The target is diadenosine tetraphosphate (Ap4A) hydrolase from the Terrabacteria group.

Target sequence: MGQITEPQTCFICRKHNGEIDSPGGAVYEDEWVFAGHAFIPDGKDTAYLGMLLLEPKRHVANWIDLSDAEGEAMGRAAARIARALKKVCRAEHVYTFVLGHSIDHLHMFIIPRYPDTPREFWGLNVDDWPGAPRGGIEEIEDLCEDLRSALE

Starting binder, a 90-residue minibinder: KVLSYEELYKKIKKTIKEIEELKKKNNDLKKSKSLINELASDYYAYKAKNQHSKDKKDKERLKELEEAYKYAVDLFHKLFYKEIVNALRQ

Predicted starting complex, target first:
Amino acid sequence: MGQITEPQTCFICRKHNGEIDSPGGAVYEDEWVFAGHAFIPDGKDTAYLGMLLLEPKRHVANWIDLSDAEGEAMGRAAARIARALKKVCRAEHVYTFVLGHSIDHLHMFIIPRYPDTPREFWGLNVDDWPGAPRGGIEEIEDLCEDLRSALE
Amino acid sequence: KVLSYEELYKKIKKTIKEIEELKKKNNDLKKSKSLINELASDYYAYKAKNQHSKDKKDKERLKELEEAYKYAVDLFHKLFYKEIVNALRQ
Repeated sequence: MGQITEPQTCFICRKHNGEIDSPGGAVYEDEWVFAGHAFIPDGKDTAYLGMLLLEPKRHVANWIDLSDAEGEAMGRAAARIARALKKVCRAEHVYTFVLGHSIDHLHMFIIPRYPDTPREFWGLNVDDWPGAPRGGIEEIEDLCEDLRSALE
Repeated sequence: KVLSYEELYKKIKKTIKEIEELKKKNNDLKKSKSLINELASDYYAYKAKNQHSKDKKDKERLKELEEAYKYAVDLFHKLFYKEIVNALRQ
């Protein structure tokens, strides 16, 4: 159903092509994958700091659609990014998950759990914690710069 | 099956209006995405047929359609920015 036309109208593909700015710029990028910070939710001034998205550059919907080379690139990047997040954010834990219910371009969340996060907010609920570290565009830019430095 | 210049131009304008109406009426991201994807299919079919023409008029028409098409896609993403950002988290 329009595989050729989906990349040109896909928000994520346009972000990878530079047509839509990723907040703080690419944290990690190679020929296979792109990782950047999640957008600030509309109606909010801040986002959960360190909530990253790792995406294949090819327009594919899910893990089952990846080539072996793409899967290897995604896995390698995810591990490197998780280590950078643990170091830079001083995370106690790093979550990775794919939901993909609404957007048909594969995007893997990579999210630090900060110290003192109450148990009720662990996992998928870390962003619901009122005490979570949050930042606006300036803080996101600073974090992404630190992450890029840690990934060198 | 490939639309003429006039038909595609008219469809681009119609799609823009429909997406604006869907935003106002019920904020319908899914249906709006379907409309923009259909437009993309028609645009790229036109481009494939016409991109190698040496006729100056054909080149000017393709450029004009490309600009109008890109405007439509950009408008779609601007109008539904909030919904797309939220949908990424689902």

All structures here are computed, and every effect on binding is a prediction drawn from them rather than a measurement.

## Variant 1: I84L

The binder's I84, in helix 3, rests against target F11. I84L is expected to weaken the complex. Leucine still meets F11, and binder H77 and L88 even add contacts with target T9 and F39, so the contacts don't explain the drop. The starting design remains the parent sequence.

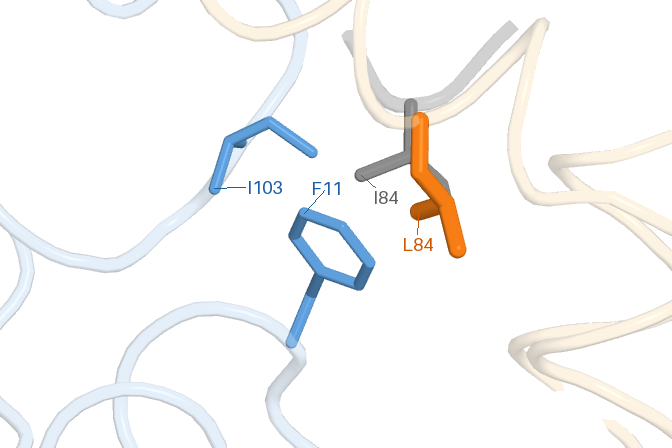
I84L beside target F11 and I103, with the old side chain gray, the new one orange and target residues blue. Each close-up shows one of several predicted models, with close polar atoms joined by dashes; only those that persist from model to model count as bonds in the text.

## Variant 2: L88Y

L88, near the end of helix 3, sits among target F11, I12, I103 and H107, and its backbone hydrogen-bonds to H107. For L88Y, the predicted call is about even. Tyrosine keeps all of that, reaches target F39 and L53, and hydrogen-bonds to target K15 and E55. The cost of burying its hydroxyl may offset those gains. Leucine stays.

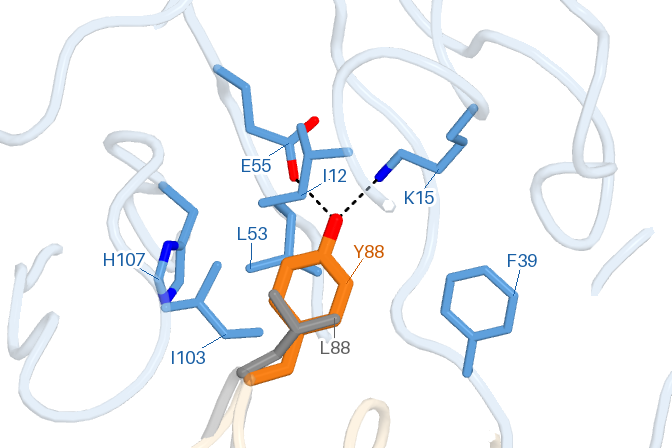
L88Y with target I12, K15, F39, L53, E55, I103 and H107.

## Variant 3: F76I

F76, in helix 3, has no lasting contact with the target. With F76I, predicted binding holds roughly steady. Isoleucine also stays off the target, though binder L88 picks up target F39. Trading one hydrophobic residue for another seems tolerable here, and the parent sequence is unchanged.

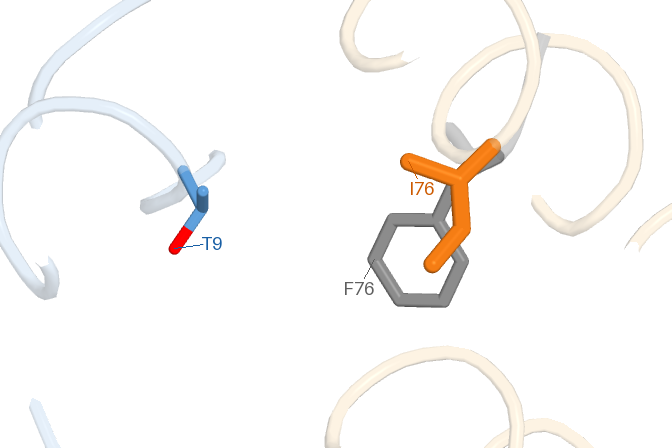
F76I and target T9.

## Variant 4: R89Y

R89, at the end of helix 3, hydrogen-bonds to the backbone of target F39 and forms a salt bridge with target D127. In the models, R89Y makes for a better binder. Tyrosine gives up the salt bridge but retains a hydrogen bond to the F39 backbone, and it lies against target P41 and M51. Binder H77 and L88 also gain contact with target T9 and F39.

Proline and methionine offer a good nonpolar surface for a ring, which is probably worth more than a charge pair competing with water. R89Y joins the parent sequence.

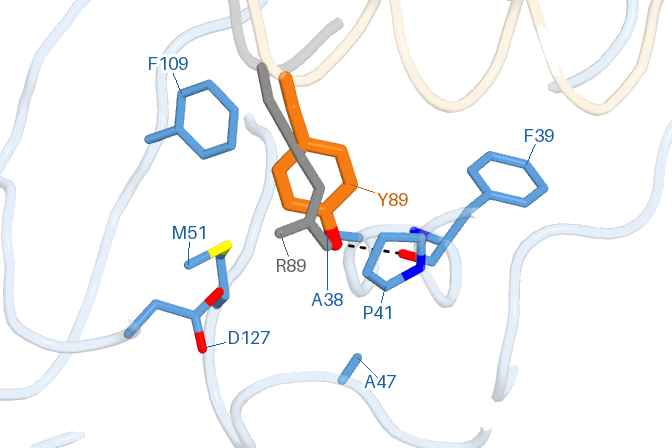
R89Y among target A38, F39, P41, A47, M51, F109 and D127.

## Variant 5: I36V and Y81R

I36, in helix 2, touches target T9, while Y81, in helix 3, lies against target F11 and F39. Together, I36V and Y81R are expected to weaken the complex severely. The models no longer place the binder reliably, so there are no new contacts to read. Putting a charge where a ring met two phenylalanines is a plausible cause, but the shorter valine could also contribute. Neither mutation is kept.

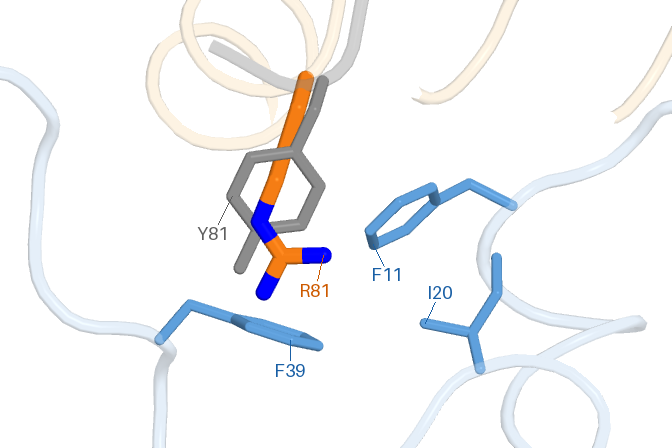
Y81R with target F11, I20 and F39.

## Variant 6: K33F

In the current parent sequence, K33 of helix 2 forms salt bridges with target E6 and D104. K33F comes out worse in the prediction. Phenylalanine only grazes target T9 and cannot pair with either acid, so it probably trades useful polar contacts for a poorly buried ring. Lysine stays.

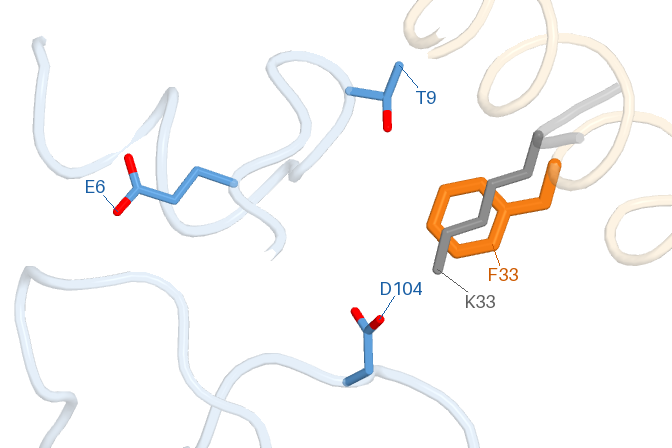
K33F near target E6, T9 and D104.

## Variant 7: D74E and H77Q

Both positions lie in helix 3. D74 forms a salt bridge with target R14. H77 hydrogen-bonds to R14 and the backbone of target T9, and nestles against T9, F11 and R14. With D74E and H77Q, predicted binding weakens sharply, and no trustworthy binding mode emerges.

Both swaps look mild, since glutamate keeps the charge and glutamine can still hydrogen-bond. The site may depend on exact reach and a flat ring, though the two effects can't be separated. The pair is dropped.

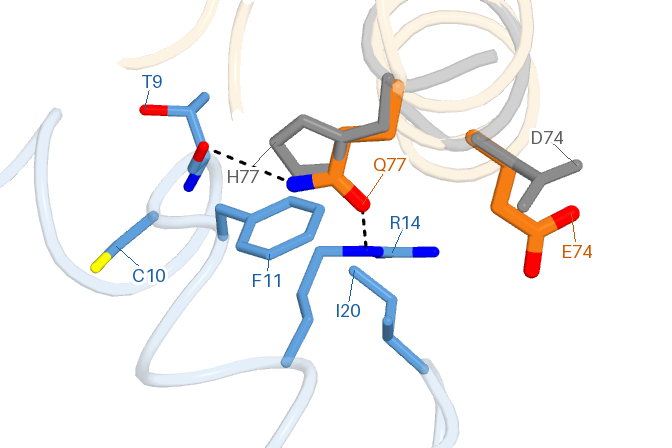
H77Q and D74E with target T9, C10, F11, R14 and I20.

## Variant 8: Y81H and Y89K

The binder's Y81 touches target F11 and F39, and its Y89 contacts target P41, M51 and the F39 backbone. Against the target, Y81H with Y89K makes for a worse predicted binder. Histidine still meets both phenylalanines. Lysine forms a salt bridge with target D127 but loses the tyrosine's contacts, and binder L88 comes away from F11 and F39. The visible losses point toward position 89, without clearing Y81H. Both tyrosines stay.

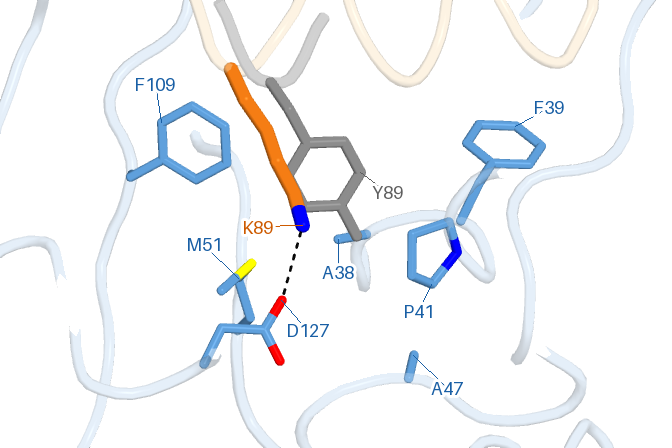
Y89K among target A38, F39, P41, A47, M51, F109 and D127.

## Variant 9: N37D and N86K

N37, in helix 2, hydrogen-bonds to target E6 and T9. N86, in helix 3, touches target D42 and hydrogen-bonds to its backbone. N37D with N86K is expected to strengthen the complex. Aspartate keeps only the bond to T9, lysine just brushes D42, and binder K33 loses its salt bridge to target D104.

These contacts don't account for the gain. A positive charge near D42 might help at a distance, but neither mutation can be credited alone. Both enter the parent sequence.

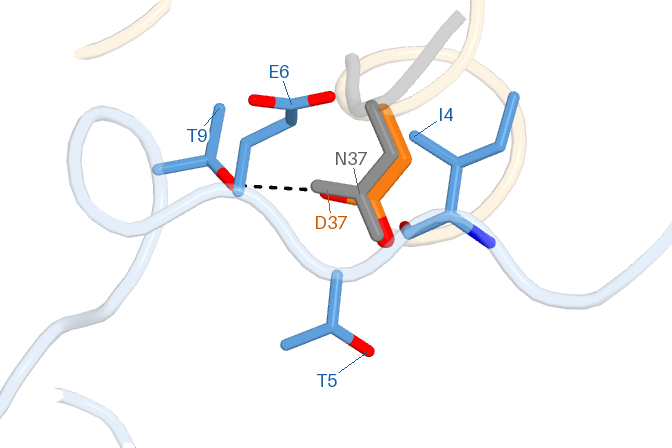
N37D with target I4, T5, E6 and T9.

## Variant 10: A40I

A40, in helix 2, makes only glancing contact with target T9. For A40I, the predicted call is much worse. Isoleucine does sit more fully against T9, so lost contact is not the explanation. Its branched, nonpolar side chain may fit poorly beside the polar groups of this target loop. Alanine stays.

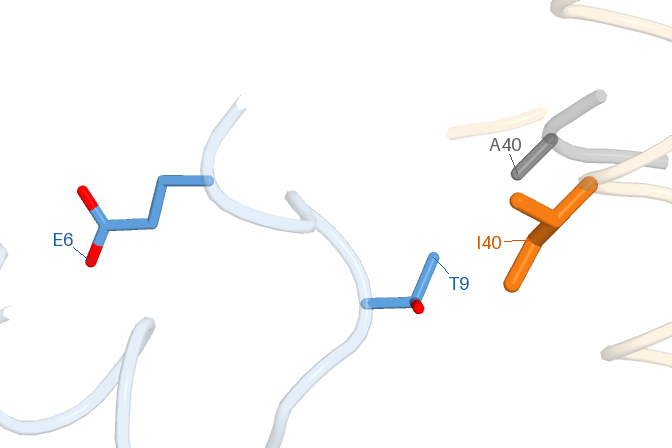
A40I near target E6 and T9.

## Variant 11: V85L and Y89Q

V85, in helix 3, rests on target F39. One turn along, binder Y89 hydrogen-bonds to the F39 backbone and now touches target F109 as well as P41 and M51. With V85L and Y89Q, modelled binding falls steeply, and the binder's placement becomes uncertain. Leucine might crowd F39 and glutamine lacks the ring's broad surface, so either or both could be responsible. The parent sequence stands.

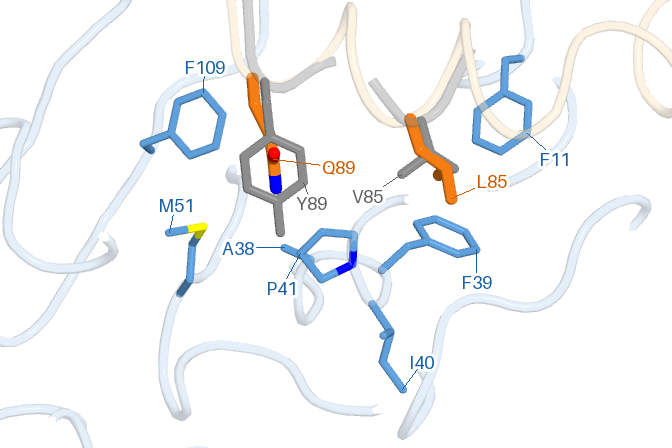
Y89Q and V85L with target F11, A38, F39, I40, P41, M51 and F109.

## Variant 12: Y89K

This time Y89 changes alone, from its place against target P41, M51, F109 and the F39 backbone. Y89K is predicted to make a worse binder. Lysine touches F109 and pairs with target D127, but the other contacts go, and binder L88 loses target F11. Arginine and lysine both reach D127 and both trail tyrosine, which suggests that the ring's fit and its backbone hydrogen bond together outweigh that salt bridge. Tyrosine stays.

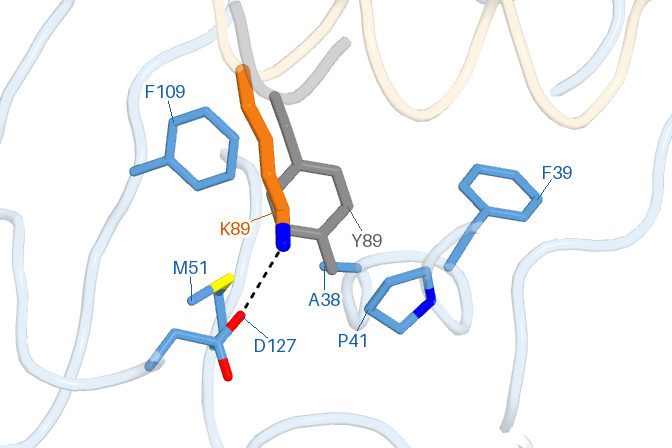
Y89K with target A38, F39, P41, M51, F109 and D127.

## Variant 13: A40R

Back in helix 2, A40 still only skims target T9. A40R is expected to weaken the complex greatly. Arginine leans on T9 without forming a hydrogen bond, and binder Y44 shifts from target Q8 to P7. Like isoleucine, it may add bulk without satisfying the loop's polar groups. It is not carried forward.

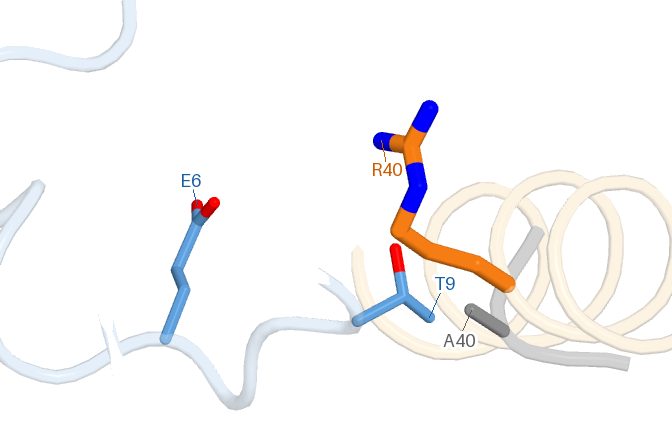
A40R near target E6 and T9.

## Variant 14: H77L and Q90Y

The binder's H77 hydrogen-bonds to target R14 and the T9 backbone, and touches T9, F11, R14 and I20. Q90, the binder's last residue, bonds to target H101 through its backbone and also to target S102. H77L with Q90Y comes out far worse in the prediction.

Leucine retains only a contact with R14. Tyrosine keeps the backbone bonds to H101 and adds one to target G100, but loses S102. Binder V73 and L88 also lose target R14 and F39, respectively. The missing histidine hydrogen bonds are the likelier cause, though the pair doesn't isolate them. Neither mutation is kept.

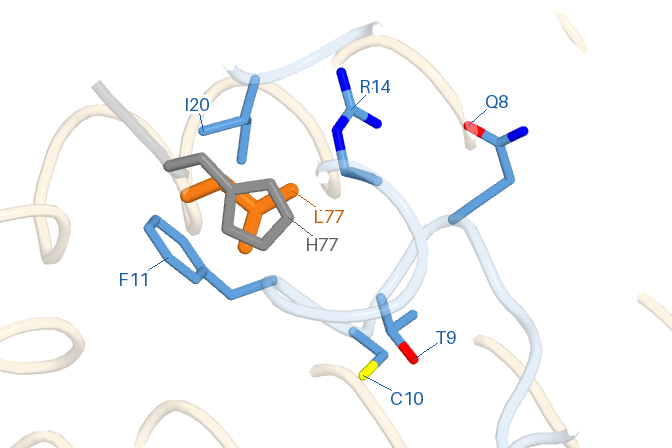
H77L with target Q8, T9, C10, F11, R14 and I20.

## Variant 15: A40E

The binder's A40 again starts from its light contact with target T9. With A40E, predicted binding improves. Glutamate lies against target I4, P7 and T9, and hydrogen-bonds to the backbone of Q8 and T9 as well as the T9 side chain. Binder Y44 loses its contact with Q8.

There is evidently room for more than alanine, provided the chemistry fits. A carboxylate can accept hydrogen bonds from backbone NH groups and a threonine hydroxyl, which the side chains of isoleucine and arginine cannot. That probably explains their opposite outcomes. A40E joins the parent sequence.

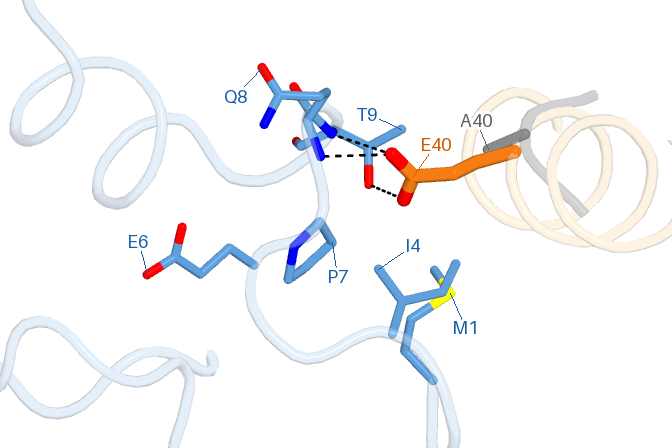
A40E with target M1, I4, E6, P7, Q8 and T9.

## Variant 16: F76N

In this parent sequence, binder F76 is just within reach of target T9. The models make F76N a worse binder. Asparagine has no persistent target contact, and binder V73 loses target R14. Since isoleucine was tolerated without touching the target, a hydrophobic residue here may serve mainly to steady the binder's own helices. Phenylalanine stays.

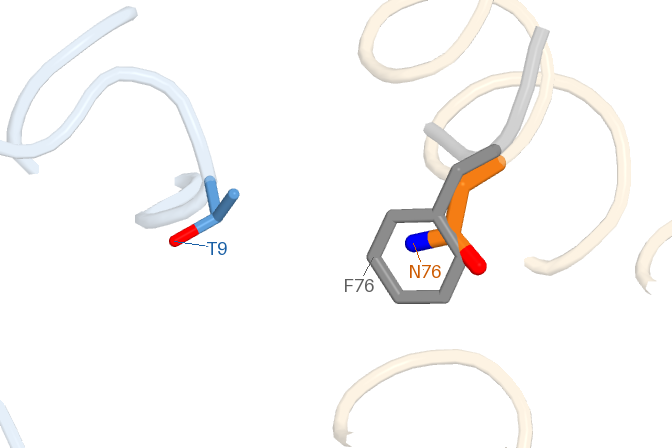
F76N and target T9.

## Variant 17: K33Q

The binder's K33 no longer has its earlier salt bridges and only brushes target T9. K33Q is expected to leave the complex about as strong as before. Glutamine gains a hydrogen bond to the T9 backbone, while binder Y89 loses target F109. Unlike K33F, this mutation keeps the position polar and has no salt bridges to break, which may be why it is tolerated. The parent sequence keeps lysine.

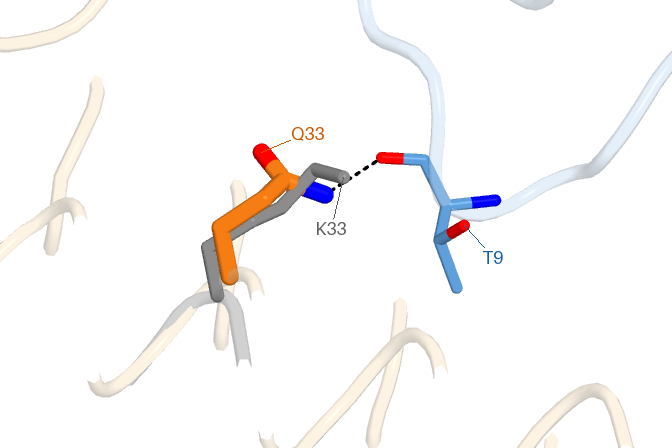
K33Q and target T9.

## Variant 18: H77D

Here H77 changes alone, from its seat against target T9, F11 and R14, with hydrogen bonds to R14 and the T9 backbone. For H77D, the predicted call is far worse, and the models settle on no dependable arrangement. An acid near R14 might seem attractive, but aspartate has no ring to lay against F11 and cannot donate a hydrogen bond. The result suggests that losing histidine could by itself explain the earlier paired losses. H77 stays.

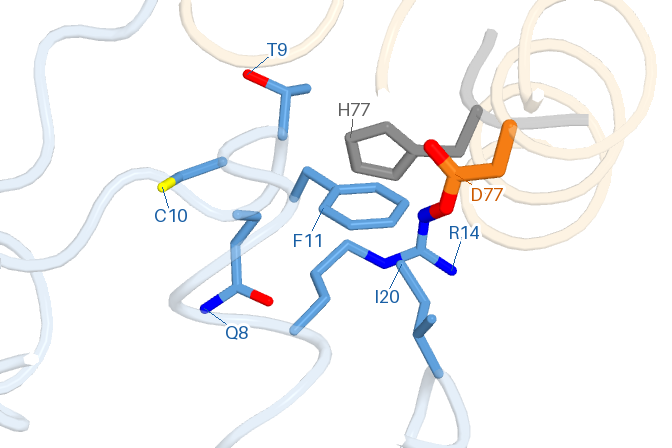
H77D with target Q8, T9, C10, F11, R14 and I20.

## The final design

The best design carries N37D, A40E, N86K and R89Y. It is predicted to bind far better than the start, with a confidently modelled interface.

Final binder: KVLSYEELYKKIKKTIKEIEELKKKNNDLKKSKSLIDELESDYYAYKAKNQHSKDKKDKERLKELEEAYKYAVDLFHKLFYKEIVKALYQ

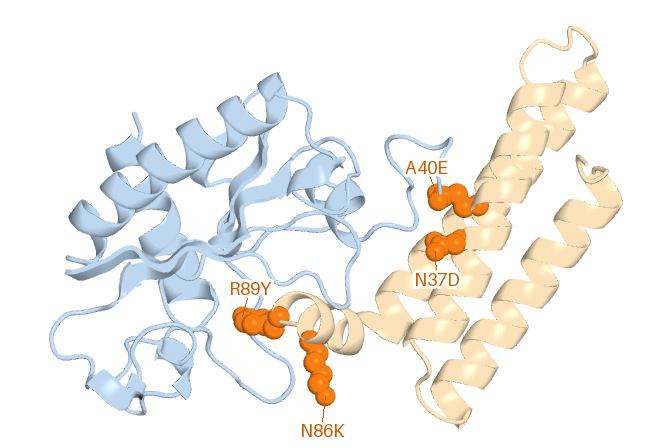
The final complex, with the target pale blue, the binder pale orange and side chains that differ from the start as orange spheres.

## What the predictions favor

Along helix 3, the predictions favor histidine at 77, where it combines ring contact with hydrogen bonds to target R14 and the T9 backbone, alongside D74 pairing with R14. Every variant replacing H77 fares far worse. Binder Y81, I84, V85 and L88 cover the nonpolar surface around target F11 and F39. Tyrosine is tolerated at 88, but even leucine at 84 is unfavorable. Position 89 prefers tyrosine, against target P41, M51 and the F39 backbone, over a basic residue reaching for D127. Binder Q90 finishes the interface at target H101 and S102.

In helix 2, position 40 favors glutamate, hydrogen-bonded to the target's Q8–T9 loop. Binder D37 also bonds to T9, though its benefit is seen only together with K86. Position 33 does best polar, and position 76 in helix 3 hydrophobic.

Avoid isoleucine or arginine at 40, phenylalanine at 33 and asparagine at 76. Be wary of changing 74, 81 or 85, although the evidence there comes only from paired mutations. Throughout, added contact alone is a poor guide, and the predictions favor side chains that match both the shape and the hydrogen-bonding needs of the target surface.